The surface our binder covers is a stretch of neighbouring helices on a four helix bundle protein from Mucilaginibacter. Leucines, cysteines, alanines and a methionine make much of it nonpolar, with charged side chains alongside.

Here is the target: MAARTKRFFSELDKRELLNDLKLCRDACIRTLAKAPIQGNVYKGAHRLINEVDTMAECLTGDRKHLHQKQHST

And here is our starting point, a 74-residue minibinder: SIEEELRALLPQLSRIIRRYAEVGDSERLREAFRGLVAAAIALSREASGEPGSEESEEFERMLESVAARMARSS

The two are predicted to dock like this:
Amino acid sequence: MAARTKRFFSELDKRELLNDLKLCRDACIRTLAKAPIQGNVYKGAHRLINEVDTMAECLTGDRKHLHQKQHST
Amino acid sequence: SIEEELRALLPQLSRIIRRYAEVGDSERLREAFRGLVAAAIALSREASGEPGSEESEEFERMLESVAARMARSS
């Protein structure tokens, strides 16, 4: 019972975490579009994107998981 | 503006932090999350290099509190 319950919560929480990582990544991309390319804000946003992609890789096995065009609105 | 985009990060980072605690723990995921928090702190410090943003200071303080909590729980 506990193993099944824990696994179910893990999958749901993982999906929600990936959604929040996606939103964070999108904000970083907008920052990259506005910040001077050699400035520290640009470099920091780029570093943050890399960390987001690393987390996505840990969760899904695919570091490009958040790169894809998955806006289906 | 850049400041608007950085402010948009606050709620997303807060949610990421909360949900990380629920996802469980693998060594790789923990290292990645630590890197994410460090990158967020560095980015907030670059934003606070501008004059007198109290929002940036509060955001950085929140992130540092999270980083300290992570260090203690490992």

The binder's first helix lies along the target from Glu16 to Ala35, and its second from Asn40 to Leu59. Every structure and binding outcome we discuss is computed, and none comes from an experiment. Substitutions are always in the binder, and each design is built on, and compared with, the best design so far.

## Design 1: A32I

The A32I variant is predicted to lose much of its affinity for the target. Ala32, on the binder's second helix, rests against the target's Thr54 and Met55, and with isoleucine there the binder cannot be placed reliably. A larger, branched side chain probably lacks room, so we keep alanine.

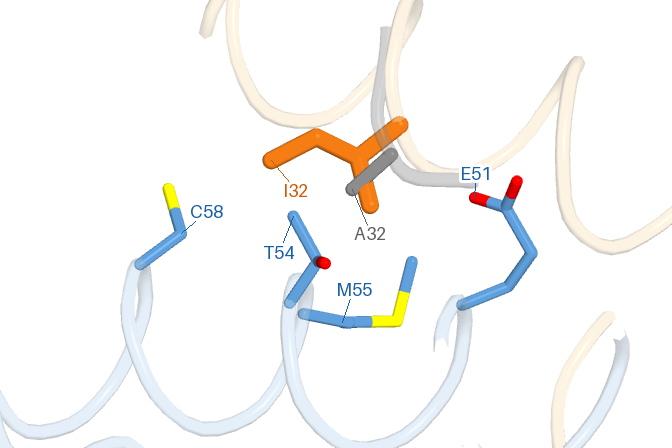
A32I near target Glu51, Thr54, Met55 and Cys58, with the old side chain gray, the new one orange and the target's residues blue. In every panel, a dashed line is a polar contact in that particular model; the text follows the consensus of the predictions, so the two can differ.

## Design 2: S1Y/R19E/L43I

Prediction classes S1Y/R19E/L43I as strongly affinity-reducing. Beforehand, binder Ser1 grazes target Lys34, binder Arg19 forms salt bridges with target Glu16 and Asp20, and binder Leu43 sits on target Val41 and Gly44. Afterwards, no dependable complex emerges. A glutamate facing acidic residues could well be repelled, but we cannot separate that from the other substitutions.

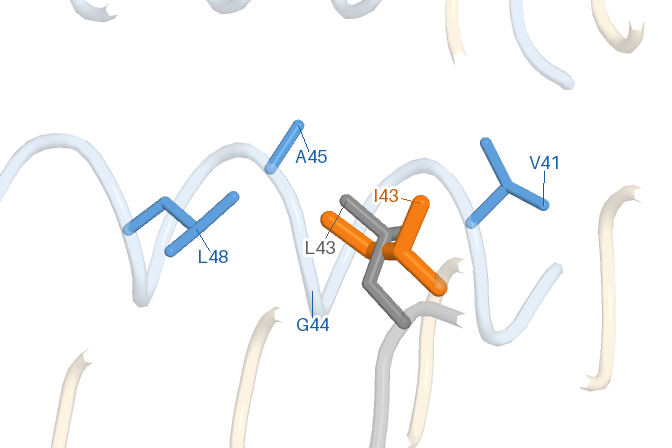
L43I beside target Val41, Gly44, Ala45 and Leu48.

## Design 3: L9I

With L9I, modelled engagement of the target stays about the same. Leu9, on the binder's first helix, covers target Cys24, Ala27 and Cys28, and isoleucine keeps the latter pair. Elsewhere, binder Leu36 reaches target Glu51, while binder Arg15 loses its salt bridge to target Asp20. A similarly sized hydrocarbon seems acceptable here, but without a gain we stay with leucine.

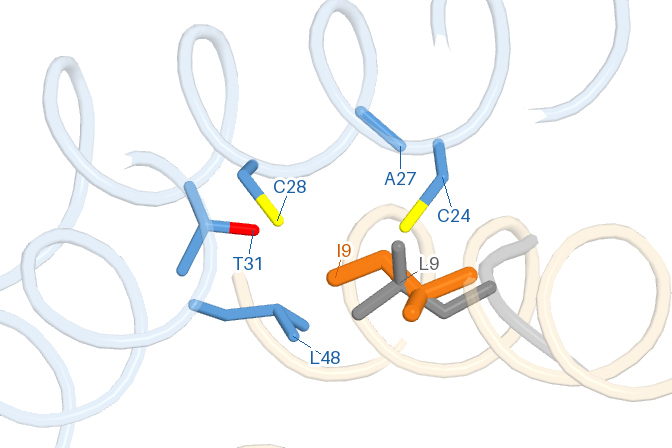
L9I among target Cys24, Ala27, Cys28, Thr31 and Leu48.

## Design 4: V23A

Against the target, V23A makes for a worse predicted binder. Val23, in the loop after the binder's first helix, leans on target Asp13 and Leu17. Alanine meets target Phe9 instead, and binder Leu29 leaves target Cys58. Trimming the valine may cost useful nonpolar cover, and the starting design stands.

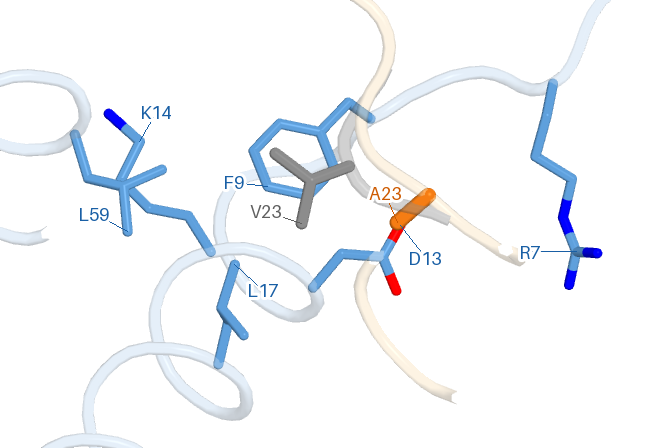
V23A with target Arg7, Phe9, Asp13, Lys14, Leu17 and Leu59.

## Design 5: R19Q/L43F/P51M

For R19Q/L43F/P51M, the model reports improved binding. Binder Phe43 keeps leucine's contacts with target Val41 and Gly44 and extends to Ala45 and Leu48. Glycine and alanine leave a shallow spot on a helix, which can suit a flat ring. Binder Gln19 gives up the salt bridges to target Glu16 and Asp20, and position 51 has no lasting target contact before or after.

The packing also shifts: binder Tyr20 and Leu36 gain target Leu17 and Glu51, respectively, while binder Leu9, Leu29 and Ala32 lose target Cys24, Cys58 and Thr54. The ring is a tempting explanation, but it is never tested alone. All three substitutions go forward in the best design so far.

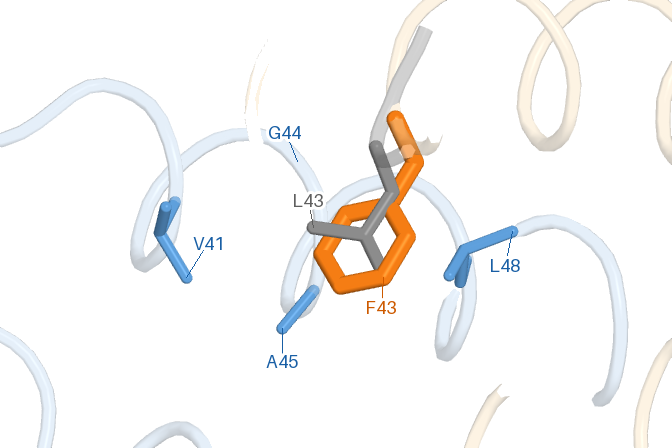
L43F beside target Val41, Gly44, Ala45 and Leu48.

## Design 6: L9Y

The L9Y variant is expected to lose a great deal of affinity. Tyrosine touches target Ala27 and Cys28 just as leucine does, while binder Ile16 trades target Cys24 for Leu17. Such modest changes hardly explain the drop, though the bulky, hydroxyl-bearing ring may unsettle the first helix.

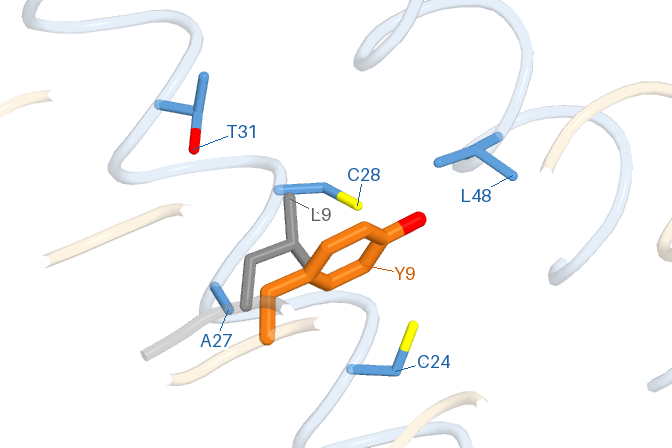
L9Y among target Cys24, Ala27, Cys28, Thr31 and Leu48.

## Design 7: A8R

The computed verdict on A8R is affinity-neutral. Whether alanine or arginine, binder position 8 only brushes target Arg30, so it is probably peripheral enough to tolerate a like charge. Binder Phe33 picks up target Leu17, with no evident benefit, and we keep alanine.

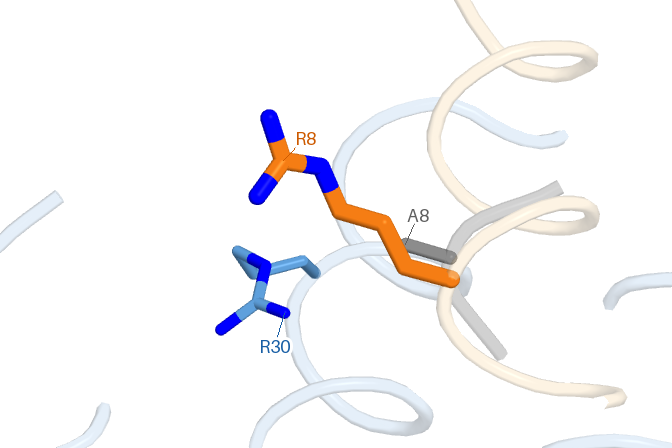
A8R near target Arg30.

## Design 8: L13I/R15I/R28L

With L13I/R15I/R28L, predicted engagement of the target wanes. Binder position 13 keeps target Leu48 but loses Cys24. Position 15 forfeits its salt bridge to target Asp20, and position 28 its bridge to target Glu57, though it still rests on Cys58. Hydrocarbons cannot replace arginine's charge, so lost ion pairs, lost packing or both may be responsible.

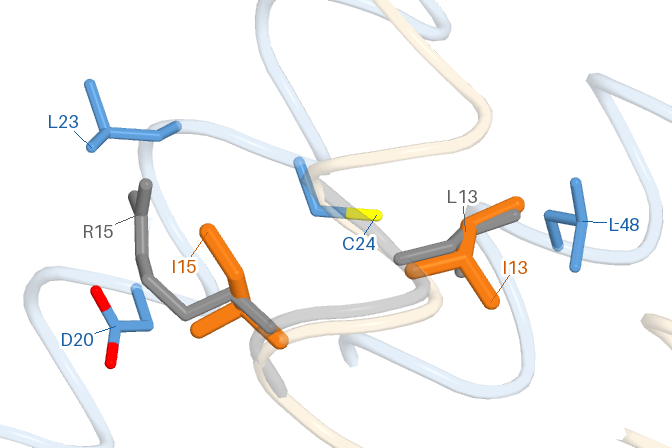
L13I/R15I with target Asp20, Leu23, Cys24 and Leu48.

## Design 9: Q19A

Q19A makes for an essentially unchanged binder in the prediction. Binder Gln19 only skims target Asp20, and alanine only skims target Lys6. Elsewhere, binder Asp25 gains a hydrogen bond to the backbone of target Phe9, and binder Glu50 settles against target Val41. The glutamine apparently contributes little, but it stays.

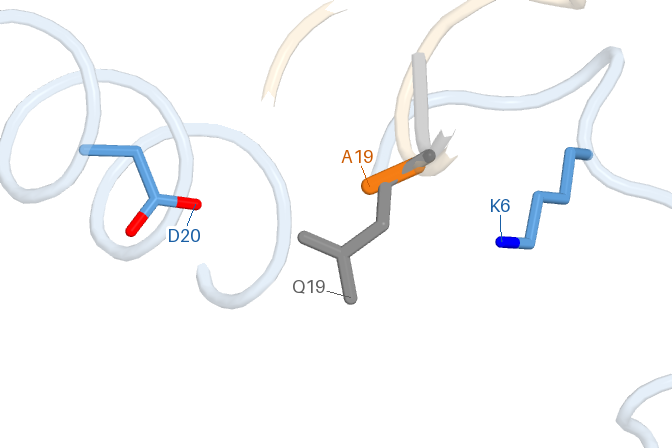
Q19A near target Lys6 and Asp20.

## Design 10: E5M/E22R/G35A

For E5M/E22R/G35A, the model returns impaired binding. Binder Met5 still lies against target Arg30 and Lys34, but cannot make glutamate's salt bridge to Arg30. Binder Arg22 forms a new bridge to target Asp13, position 35 stays marginal to target Glu51, and contacts around target Leu17 rearrange. Perhaps the lost ion pair matters more than the new one, although the substitutions are not tested separately.

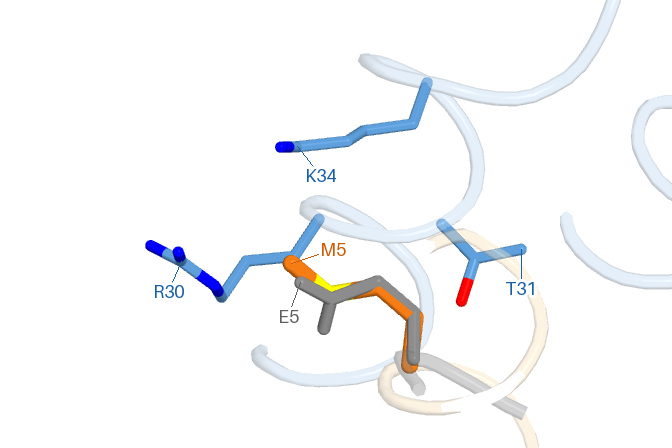
E5M beside target Arg30, Thr31 and Lys34.

## Design 11: S1G/L6F/L36A

The S1G/L6F/L36A variant is predicted to lose affinity heavily. Binder Ser1 and Leu6 have only glancing contacts to begin with, whereas Leu36 presses on target Glu51 and Met55. The variant finds no trustworthy placement. Alanine may leave a hollow at the interface, or binder Phe6 may crowd its surroundings.

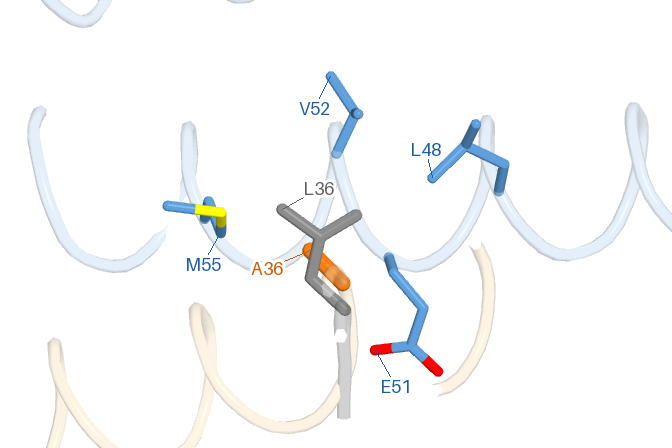
L36A facing target Leu48, Glu51, Val52 and Met55.

## Design 12: I16K/A40G/E50G

Computation classes I16K/A40G/E50G as sharply affinity-reducing. Binder Ile16 nestles against target Asp20, Leu21 and Cys24, while binder Ala40 and Glu50 scarcely reach the target. The new complex is too uncertain to read. Lysine would bring charge into a largely nonpolar spot, despite the nearby aspartate, and glycines tend to loosen helices, so either could contribute.

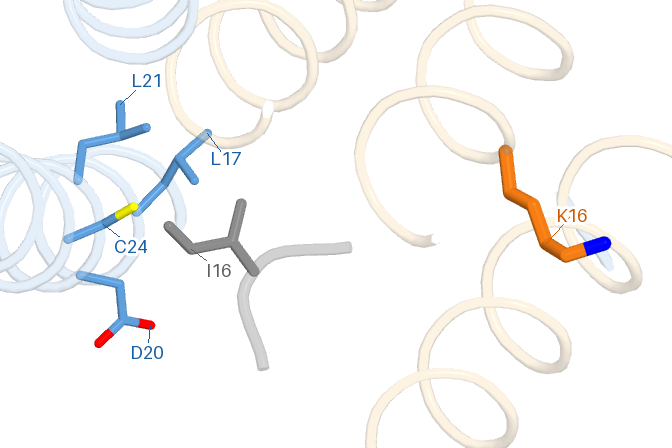
I16K, with the variant laid onto the earlier design's pose, near target Leu17, Asp20, Leu21 and Cys24.

## Design 13: L9E

With L9E, modelled engagement falls steeply. Binder Leu9 sits on target Ala27 and Cys28, and with glutamate no convincing bound arrangement remains. This substitution comes alone, and the likely cost is burying a carboxylate against residues that cannot balance its charge.

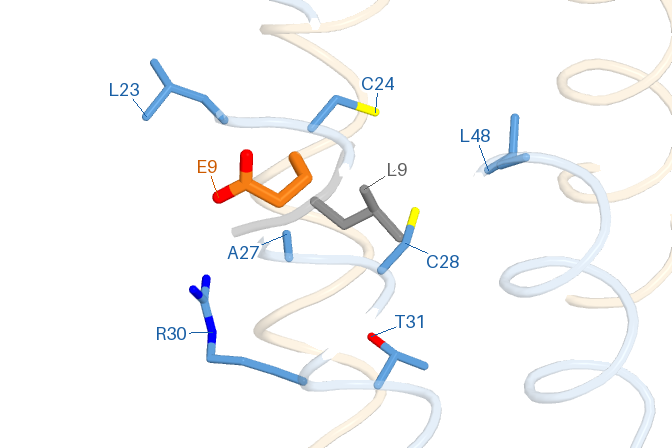
L9E among target Leu23, Cys24, Ala27, Cys28, Arg30, Thr31 and Leu48.

## Design 14: I2N

Against the target, I2N makes for a far worse predicted binder. Ile2, at the start of the binder's first helix, lies on target Thr31, Lys34 and Ala35, whereas asparagine holds no persistent contact. I read the isoleucine as a nonpolar anchor, using methyl groups and the hydrocarbon stem of the lysine, which offer little to a polar amide.

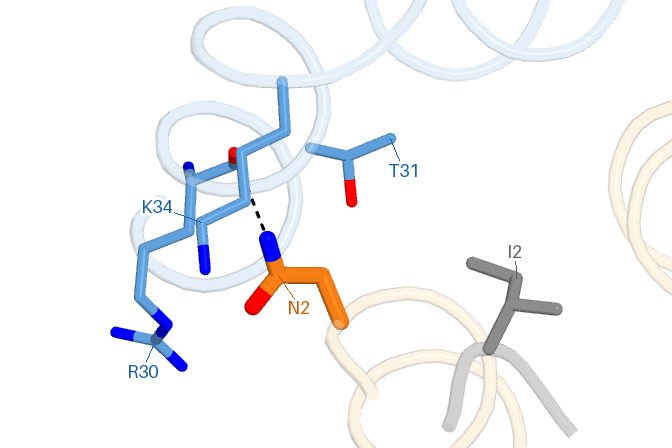
I2N, with the old binder laid onto the new pose, near target Arg30, Thr31 and Lys34.

## Design 15: L29F

For L29F, the model shows binding essentially unaltered. Leu29, on the binder's second helix, touches target Leu59, and phenylalanine adds target Phe9, Leu17 and Met55. There seems to be room for a ring, yet wider contact need not mean better predicted binding. We keep leucine.

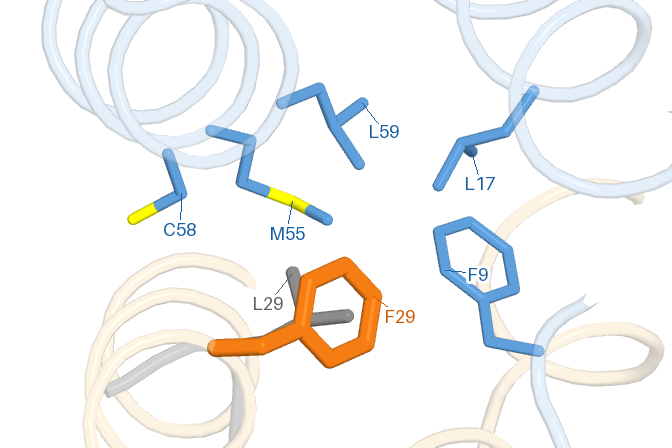
L29F among target Phe9, Leu17, Met55, Cys58 and Leu59.

## Design 16: L6A/L9A/L36F

The L6A/L9A/L36F variant is expected to lose much of its affinity. Binder Leu6 grazes target Thr31 and Val41, Leu9 covers target Ala27 and Cys28, and Leu36 meets target Glu51 and Met55. Once all are changed, the binder has no reliable position. Shrinking side chains on one helix while enlarging one on its neighbour may spoil the fit.

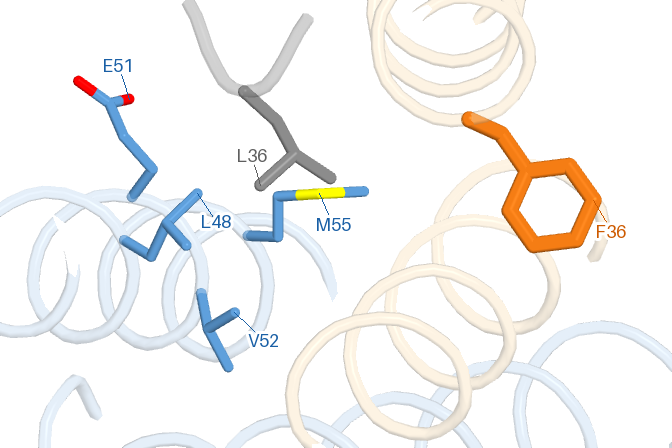
L36F, with the variant laid onto the earlier design's pose, near target Leu48, Glu51, Val52 and Met55.

## Design 17: F59Y

Prediction classes F59Y as affinity-enhancing. Position 59 is on the binder's third helix, and neither ring makes sustained contact with the target. Binder Phe33 gains target Leu17, but that also happens with A8R, to no benefit, so the contacts do not explain this result. The hydroxyl may act through the binder's own fold. This becomes the best design so far.

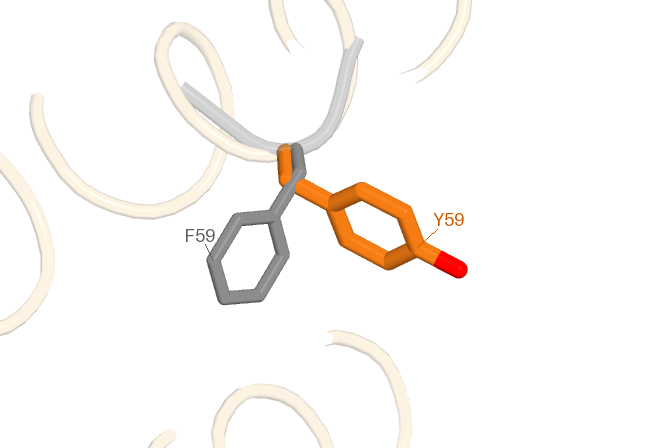
F59Y, with no target residue close enough to be drawn.

## Design 18: L36F/S65R/S73L

With L36F/S65R/S73L, computed engagement of the target weakens. Binder Phe36 keeps target Glu51 and Met55 and adds Cys24, Leu48 and Val52, while positions 65 and 73, on the third helix, remain off the interface. Binder Tyr20 gains hydrogen bonds to target Asp20 and the Leu17 backbone, but binder Leu13 loses target Cys24, and binder Phe33 loses target Leu17. The ring may displace its neighbours, though the distant substitutions could matter too.

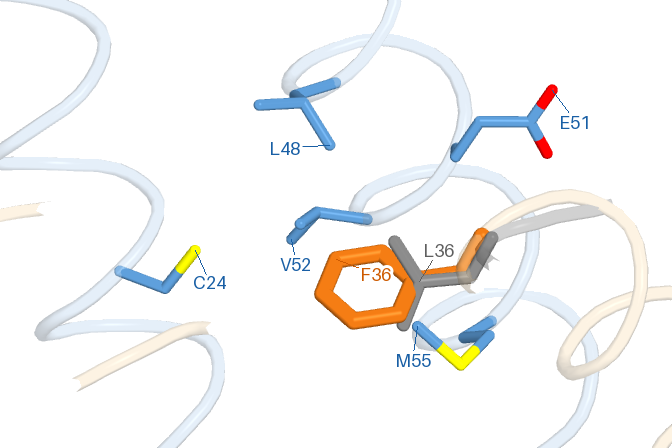
L36F facing target Cys24, Leu48, Glu51, Val52 and Met55.

## What the target asks of a binder

The best design overall is design 17, which carries R19Q/L43F/P51M/F59Y and is predicted to bind far better than the start.

Here is its sequence: SIEEELRALLPQLSRIIRQYAEVGDSERLREAFRGLVAAAIAFSREASGEMGSEESEEYERMLESVAARMARSS

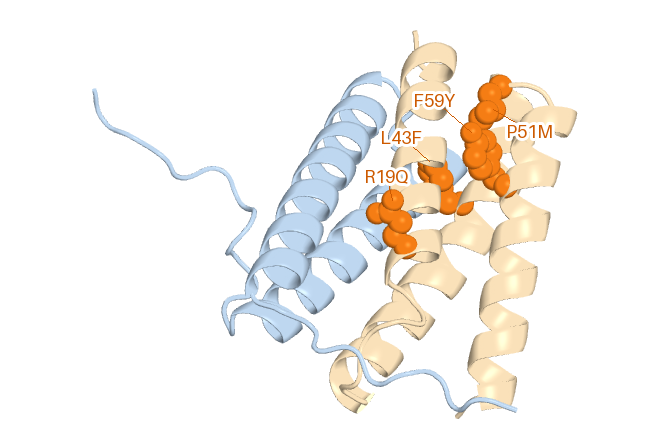
The whole final complex, with the target pale blue, the binder pale orange and the side chains that differ from the start as orange spheres.

So what do the predictions favor? On the binder's first helix, the clearest preferences are for aliphatic side chains: isoleucine at position 2, against target Lys34 and Ala35, and leucine or isoleucine at position 9, on target Ala27 and Cys28. Binder Leu13 and Ile16 continue that stripe around target Cys24. Beside it, binder Glu5 pairs with target Arg30 and Lys34, and binder Arg15 with target Asp20, though these four positions are changed only in combinations.

In the binder's loop and second helix, the predictions favor valine over alanine at 23 and a small residue at 32, and accept leucine or phenylalanine at 29. The best design sets its Phe33 and Leu36 on target Met55, and its Phe43 over target Gly44 and Ala45. Away from the interface, tyrosine is preferred at binder position 59.

The predictions argue against asparagine at binder position 2, glutamate or tyrosine at 9, and isoleucine at 32. More tentatively, they discourage charge at 16, resizing Leu36 and swapping the flanking salt bridges for nonpolar side chains. Overall, they favor nonpolar side chains sized to their sites, with complementary charges alongside.